Target, the Streptomyces transcriptional regulator WhiB: MENWRMHAACREEDPDLFFPIGSTGPALVQTEEAKAVCRTCPVQAACLEWALENGQDSGVWGGLSENERRALKRRNRRRAEARGGGAA

Starting design, an 89-residue minibinder: QSLAEKMLNYLKKAKKELKKVAKKYFNKWLDSGNLKDLKKAEKAFELLKKIEGLVEGIAENKEGYGPEKKIEKAFKKLKKEIEKFLKNN

This is the structural model for those sequences.
């Protein structure tokens, strides 16, 4: 669905919510607030997939923080390599 | 009054302007799908991140002597970057 953006729950929010700045307690609270919005989003999965494919390094996308997306990419890479190598 | 206070005041105003630009282009990207719009919003968020880092550095160094010359140099560089971006937003 090329128009998943038109159904995104974040359209109803200030975009700032999804781009917390800093590593302090307020930024962590903001991150959790953004994730809560994403959990209500009917296109959450499409958003996350798009962000992973397009290398979105910052912000909350598809319900995951930037650190969580980095960890997911590394896990997916290891899984792909393990499958190719025949690891169990 | 102090150089540190002048820099912090400038950065506070710049932050407000950059948030407006980020919101404008992020919402445009939501409608258009045009990556150029998202790229502009992302640049604005990048500059906001740099501002926050510099604000922390200024706050840590405001005791009596004002900011170090290193911080002042970083401020001038960031200010130039911000003004160029806002001019072309």
């Amino acid at each position: 669905m090329e128009n998943w953006r038109m159904h995104a729950a974040c359209r109803e929010e200030d975009p700032d919510l999804f781009f917390p700045i800093g590593s302090t307690g307020p930024a962590l609270v903001q991150t959790e607030e953004a994730k809560a919005v994403c959990r209500t989003c009917p296109v959450q999965a499409a958003c996350l997939e798009w962000a992973l494919e397009n290398g979105q390094d910052s912000g909350v996308w598809g319900g995951l923080s930037e650190n969580e997306r980095r960890a997911l990419k590394r896990r997916n890479r290891r899984r792909a390599e393990a499958r190719g190598g025949g690891a169990a | 009054q102090s150089l540190a206070e002048k820099m912090l005041n400038y950065l506070k105003k710049a932050k407000k302007e950059l948030k407006k630009v980020a919101k404008k282009y992020f919402n445009k990207w939501l409608d258009s799908g045009n990556l150029k719009d998202l790229k502009k919003a992302e640049k604005a968020f990048e500059l906001l991140k740099k501002i926050e880092g510099l604000v922390e550095g200024i706050a840590e160094n405001k005791e009596g002597y004002g900011p170090e010359k290193k911080i002042e140099k970083a401020f001038k560089k960031l200010k130039k970057e911000i003004e160029k971006f806002l001019k072309n937003n």

The site on WhiB combines hydrophobic residues (W4, P15, F19, I21, W50, W61) with charged and polar ones (R5, R11, D14, D16, Q56, E66). The binder meets it with its first two helices. Every structure here is modelled, and every effect on binding is a computational judgment of that model rather than a measurement. Each round is compared with the reference, the best design up to that point.

## Round 1: K23D/D31T

Problem: What does K23D/D31T do in the binder's first helix?

Solution: Predicted affinity falls, so the starting design remains the reference. K23 rests against the target's P15, whereas D23 puts a negative charge near the target's D14. T31 gives up D31's salt bridge to the target's R11. Either substitution could be responsible.

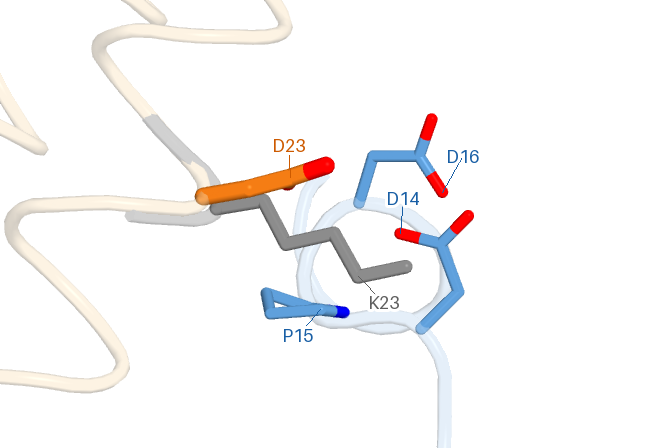
K23D beside the target's D14, P15 and D16, with the old side chain gray, the new one orange and target residues blue. Only one of the repeated predictions is pictured each time, with dashes for its possible hydrogen bonds; a bond that most other predictions lack is treated as absent in the text.

## Round 2: F45Y

Problem: How does the second helix take F45Y, which adds a hydroxyl?

Solution: The variant is expected to be a stronger binder and becomes the reference. F45 lies against the target's P15, D16 and F19. Tyrosine lets go of P15 but keeps the rest, adding hydrogen bonds to D16 and its backbone. It probably suits this border between greasy and polar surface.

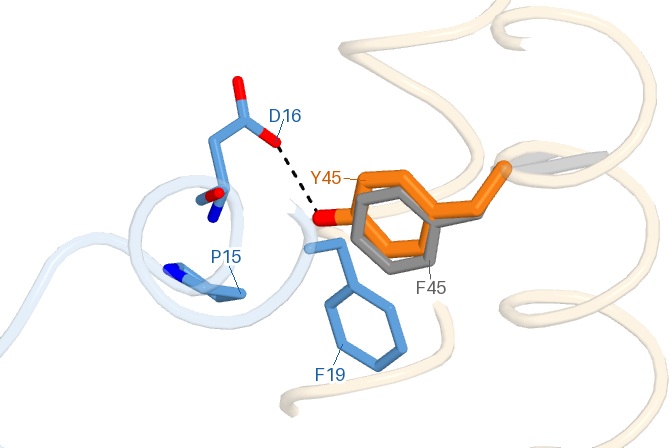
F45Y with the target's P15, D16 and F19.

## Round 3: K23F/L38A

Problem: What follows from K23F/L38A, one substitution in each helix?

Solution: The pair is expected to reduce affinity and is dropped. F23 touches the target's D14, P15 and D16 but cannot make the D14 salt bridge that K23 now shows. A38 keeps the target's W50 and loses W61. New contacts from binder residues F26, L35 and E42 apparently fail to compensate.

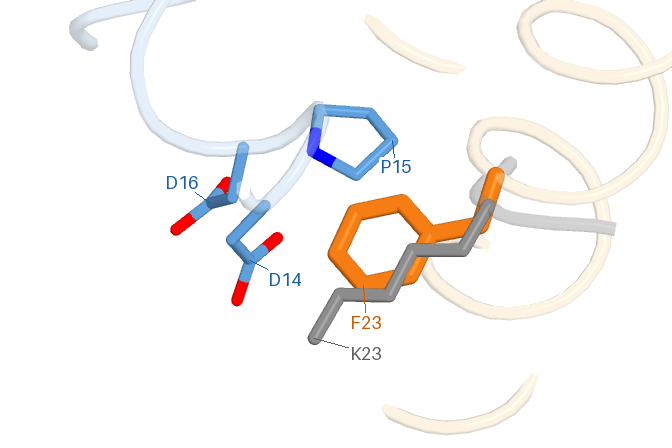
K23F with the target's D14, P15 and D16.

## Round 4: N27R

Problem: What happens with N27R in the first helix?

Solution: Predicted affinity rises, and R27 joins the reference. Asparagine only grazes the target's P15, while the longer arginine settles against it. Its charge may also suit the nearby acidic E13 and D14, though no salt bridge appears.

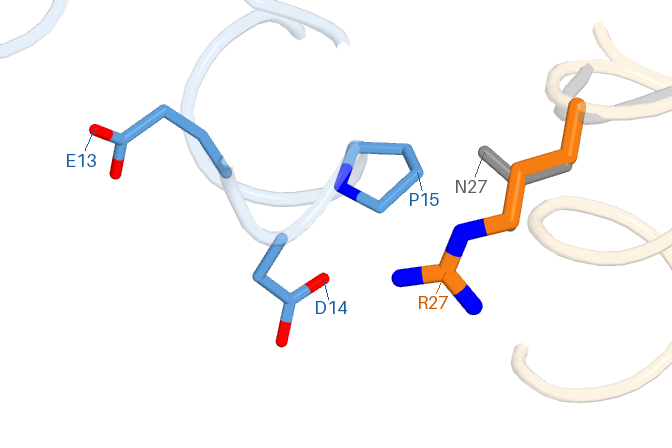
N27R with the target's E13, D14 and P15.

## Round 5: G33S

Problem: Does G33S matter in the loop between the binder's first two helices?

Solution: The model expects a weaker binder, so glycine stays. Both residues merely brush the target's R5, but the binder's F26 loses contact with the target's W61. The turn may prefer glycine's backbone freedom, although the local contacts offer no explanation.

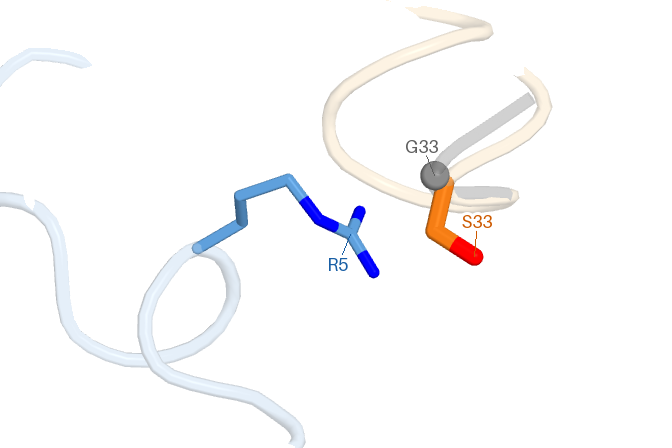
G33S with the target's R5.

## Round 6: K19N/Y45H

Problem: How does the design respond to K19N/Y45H?

Solution: Predicted affinity falls sharply, and neither substitution is kept. Position 19 hardly reaches the target's D16 either way. H45 retains the target's F19 but loses tyrosine's packing and hydrogen bonds with D16. That makes the shorter ring the likelier cause, though it is not tested alone.

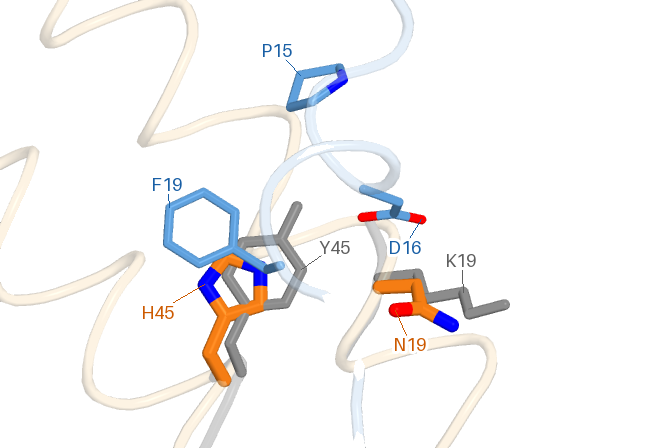
Y45H and K19N with the target's P15, D16 and F19.

## Round 7: E42W

Problem: What is the effect of E42W in the second helix?

Solution: It is expected to reduce affinity greatly, and the reference stands. E42 only skims the target's Q56 and W61, while tryptophan presses against F19, Q56, D57 and S58. The extra contact brings no reward, perhaps because the ring crowds a mostly polar loop.

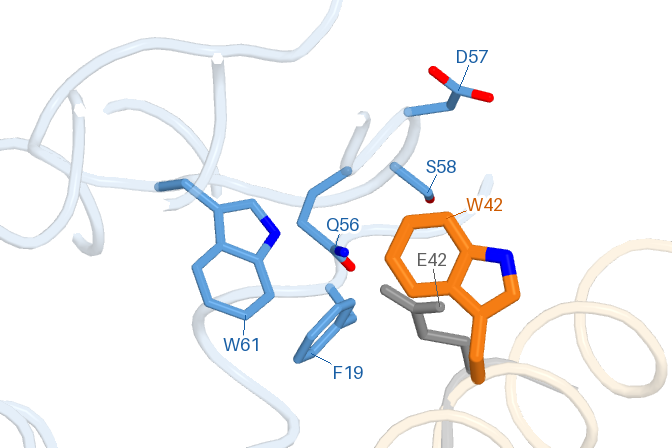
E42W with the target's F19, Q56, D57, S58 and W61.

## Round 8: F26Y

Problem: What does a hydroxyl do in the first helix, with F26Y?

Solution: Predicted affinity is about the same, so F26 stays. Tyrosine keeps the target's P15 and F19 but loses W61. Unlike at position 45, the hydroxyl finds no hydrogen-bond partner on the target.

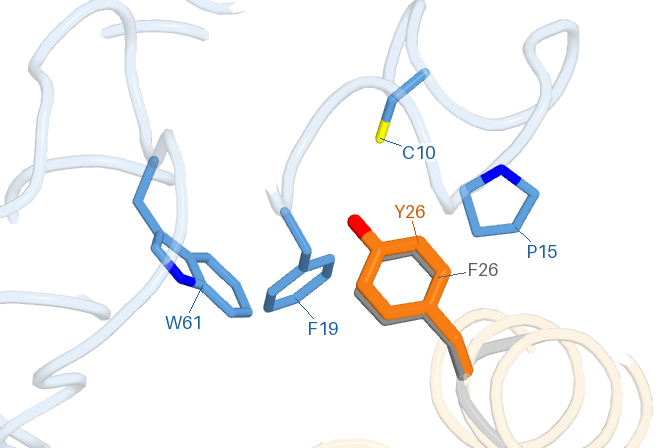
F26Y with the target's C10, P15, F19 and W61.

## Round 9: G33Y/E42W

Problem: What happens when G33Y accompanies E42W?

Solution: This is expected to be a much weaker binder and is set aside. Y33 reaches the target's N3 and R5, and W42 lies against Q56. The binder's L30 trades its backbone hydrogen bond to R5 for packing. Since E42W alone already does badly, tyrosine's own effect is unclear.

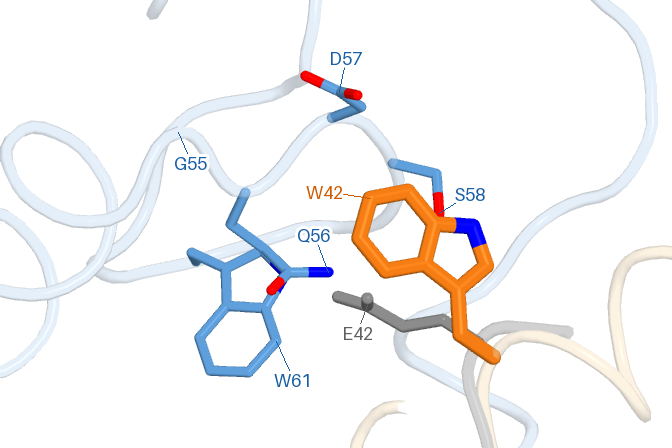
E42W with the target's G55, Q56, D57, S58 and W61.

## Round 10: L30A/L48I

Problem: How does L30A/L48I fare, with one substitution in each helix?

Solution: Predicted affinity falls steeply, leaving the reference unchanged. A30 hydrogen-bonds through its backbone to the target's R5 and R11, but lacks leucine's packing against R11. I48 moves into firmer contact with the target's I21. The lost packing is a plausible cause, but the pair cannot settle that.

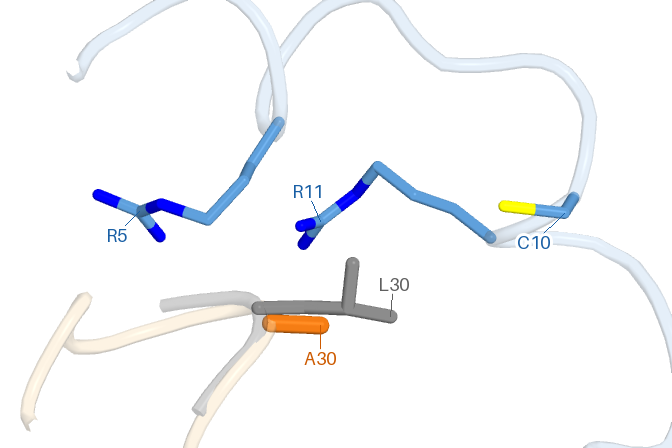
L30A with the target's R5, C10 and R11.

## Round 11: L30I

Problem: What does swapping leucine for its isomer, L30I, do?

Solution: The swap is expected to reduce affinity, so L30 stays. Isoleucine keeps the backbone hydrogen bond to the target's R5 and touches both R5 and R11. However, the binder's D31 loses its R11 salt bridge, and F26 slips off the target's W61. Branching nearer the backbone may disturb how this helix sits.

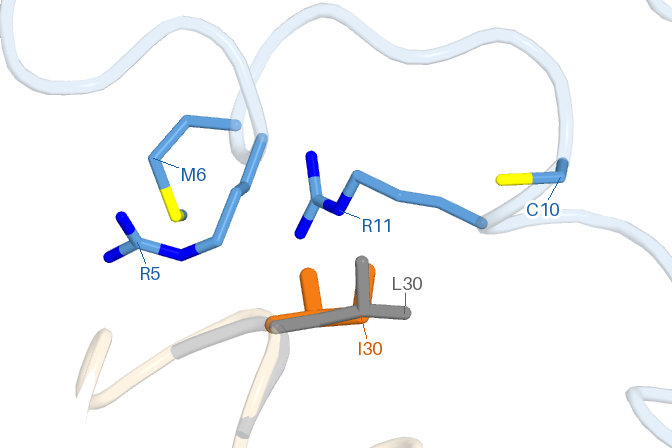
L30I with the target's R5, M6, C10 and R11.

## Round 12: K23R/L30Y

Problem: What comes of K23R/L30Y in the first helix?

Solution: A far weaker binder is predicted, and the pair is discarded. K23 forms salt bridges to the target's D14 and D16 and touches P15, but R23 keeps only the D14 bridge. Y30 adds contact with the target's C10 and a backbone hydrogen bond to R11, while the binder's R27 leaves P15. The larger ring may shift the helix, though neither substitution is isolated.

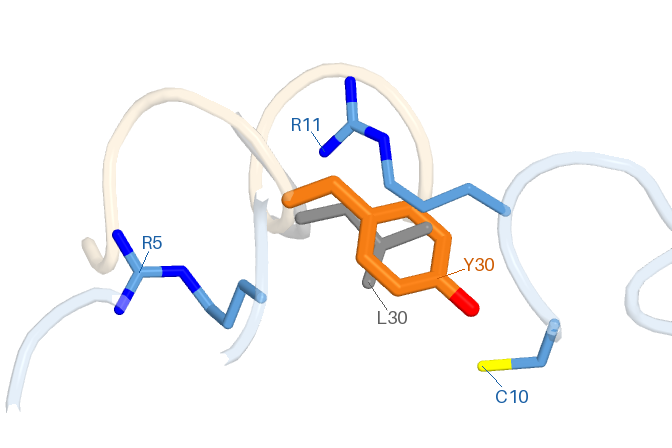
L30Y with the target's R5, C10 and R11.

## Round 13: L30D

Problem: How does the first helix take an acid, L30D?

Solution: Predicted affinity falls a long way, and leucine remains. D30 keeps leucine's contacts and gains a salt bridge to the target's R11. Yet the binder's W29 and Y45 lose hydrogen bonds involving the backbone, to the target's R5 and D16 respectively. Taken together, the variants at 30 suggest that leucine's shape and hydrophobicity help seat the whole interface.

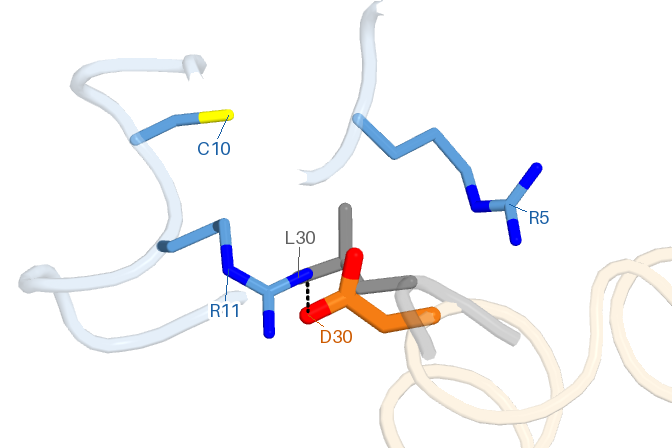
L30D with the target's R5, C10 and R11.

## Round 14: R27E

Problem: What does the charge reversal R27E do?

Solution: It is expected to reduce affinity, so R27 is retained. Glutamate scarcely reaches the target's P15, where arginine lies snugly, and the binder's K23 loses its salt bridge to D16. With round 4, this suggests that a long, positive side chain suits this acidic stretch of the target.

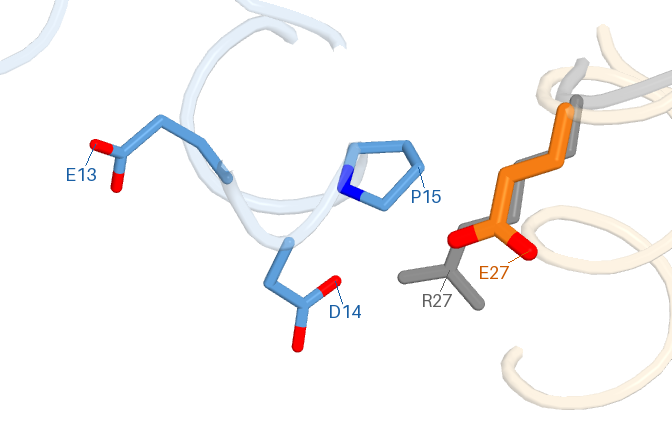
R27E with the target's E13, D14 and P15.

## Round 15: K23R/L48A

Problem: How does K23R fare when paired with L48A?

Solution: The pair is expected to enhance affinity, and both enter the reference. R23 gives up lysine's salt bridge to the target's D14, but keeps the D16 bridge and lies along P15 and D16. Position 48 stays at the fringe of the target's I21. Neither substitution earns sole credit, but the result points toward L30Y as the trouble in round 12.

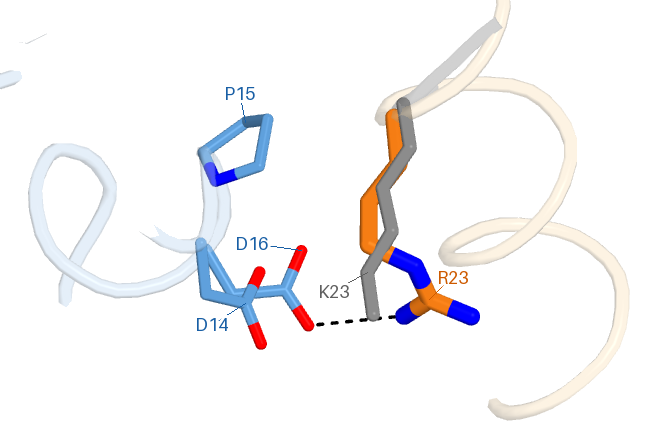
K23R with the target's D14, P15 and D16.

## Round 16: L35K

Problem: What does L35K do at the start of the second helix?

Solution: Predicted affinity holds roughly level, and L35 stays. Lysine exchanges leucine's contact with the target's W50 for a hydrogen bond to N54, while the binder's E42 gains one to Q56. The polar gains may offset the lost packing.

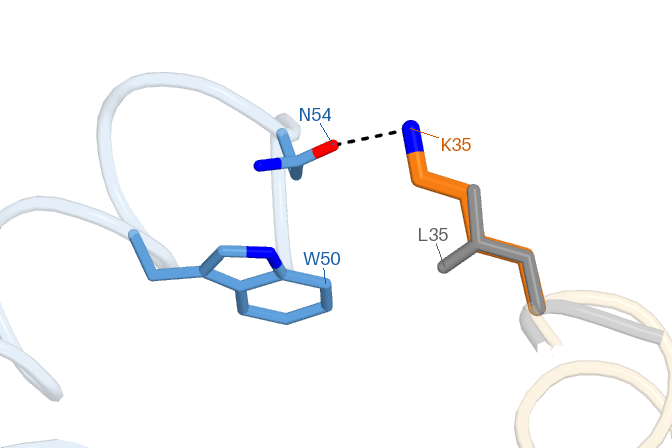
L35K with the target's W50 and N54.

## Round 17: S32W

Problem: What about S32W at the end of the first helix?

Solution: Essentially no change in affinity is predicted, so the reference keeps serine. Both side chains make only glancing contact with the target's R5, leaving the large ring little to do.

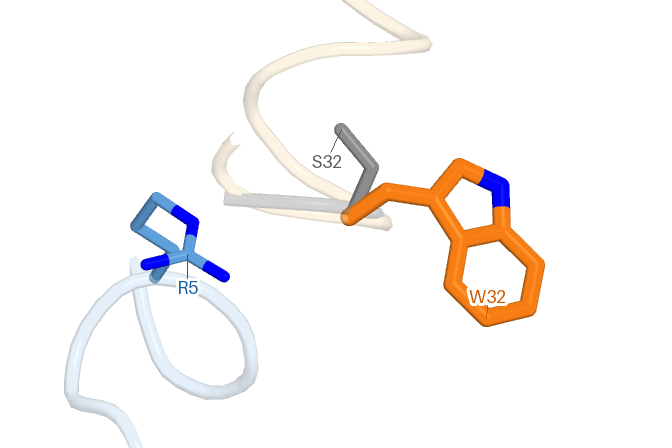
S32W with the target's R5.

## Round 18: E42N/V55S

Problem: What results from E42N/V55S in the second helix?

Solution: Predicted affinity rises, and the pair is carried forward. N42 hydrogen-bonds to the target's Q56, which E42 only skims in the reference, and the binder's K19 settles against D16. Position 55 has no consistent target contact before or after. A compact, neutral amide plausibly suits this loop, though V55S may contribute indirectly.

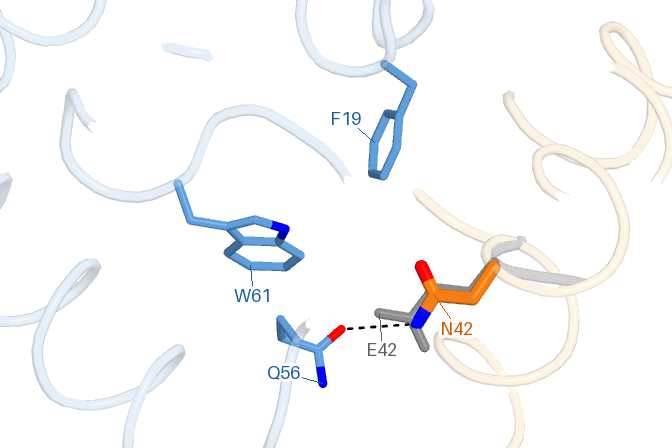
E42N with the target's F19, Q56 and W61.

## What WhiB wants

The best design overall carries K23R/N27R/E42N/F45Y/L48A/V55S. It is expected to be a much stronger binder than the start, and its interface is modelled with confidence.

Final design: QSLAEKMLNYLKKAKKELKKVARKYFRKWLDSGNLKDLKKANKAYELAKKIEGLSEGIAENKEGYGPEKKIEKAFKKLKKEIEKFLKNN

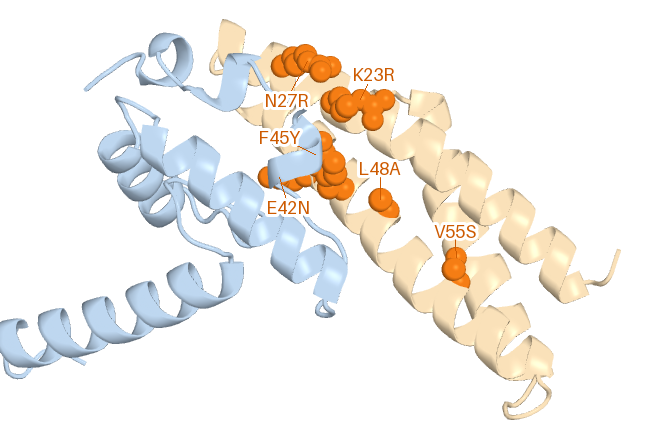
The whole final complex, with the target pale blue, the binder pale orange and side chains that differ from the start as orange spheres.

The predictions favor a hydrophobic center. The binder's F26 covers the target's P15, F19 and W61, while L38 meets W50 and W61. The binder's W29, never varied, spans W4, R5, W50 and W61. Position 30 does best as leucine, against the target's R11, with the binder's D31 supplying a salt bridge beside it.

Around that center, the models prefer long, positive side chains at binder positions 23 and 27, facing the target's acidic stretch around P15. They favor tyrosine at 45, hydrogen-bonded to D16, and a small polar residue at 42 beside Q56, although asparagine is only tested in a pair. Positions 32 and 35 tolerate the substitutions tried.

The predictions argue against acids at 23 and 27, tryptophan at 42, and replacing L30 or G33. Here an added contact, even a salt bridge, is no guarantee of higher predicted affinity, especially when it comes with losses elsewhere.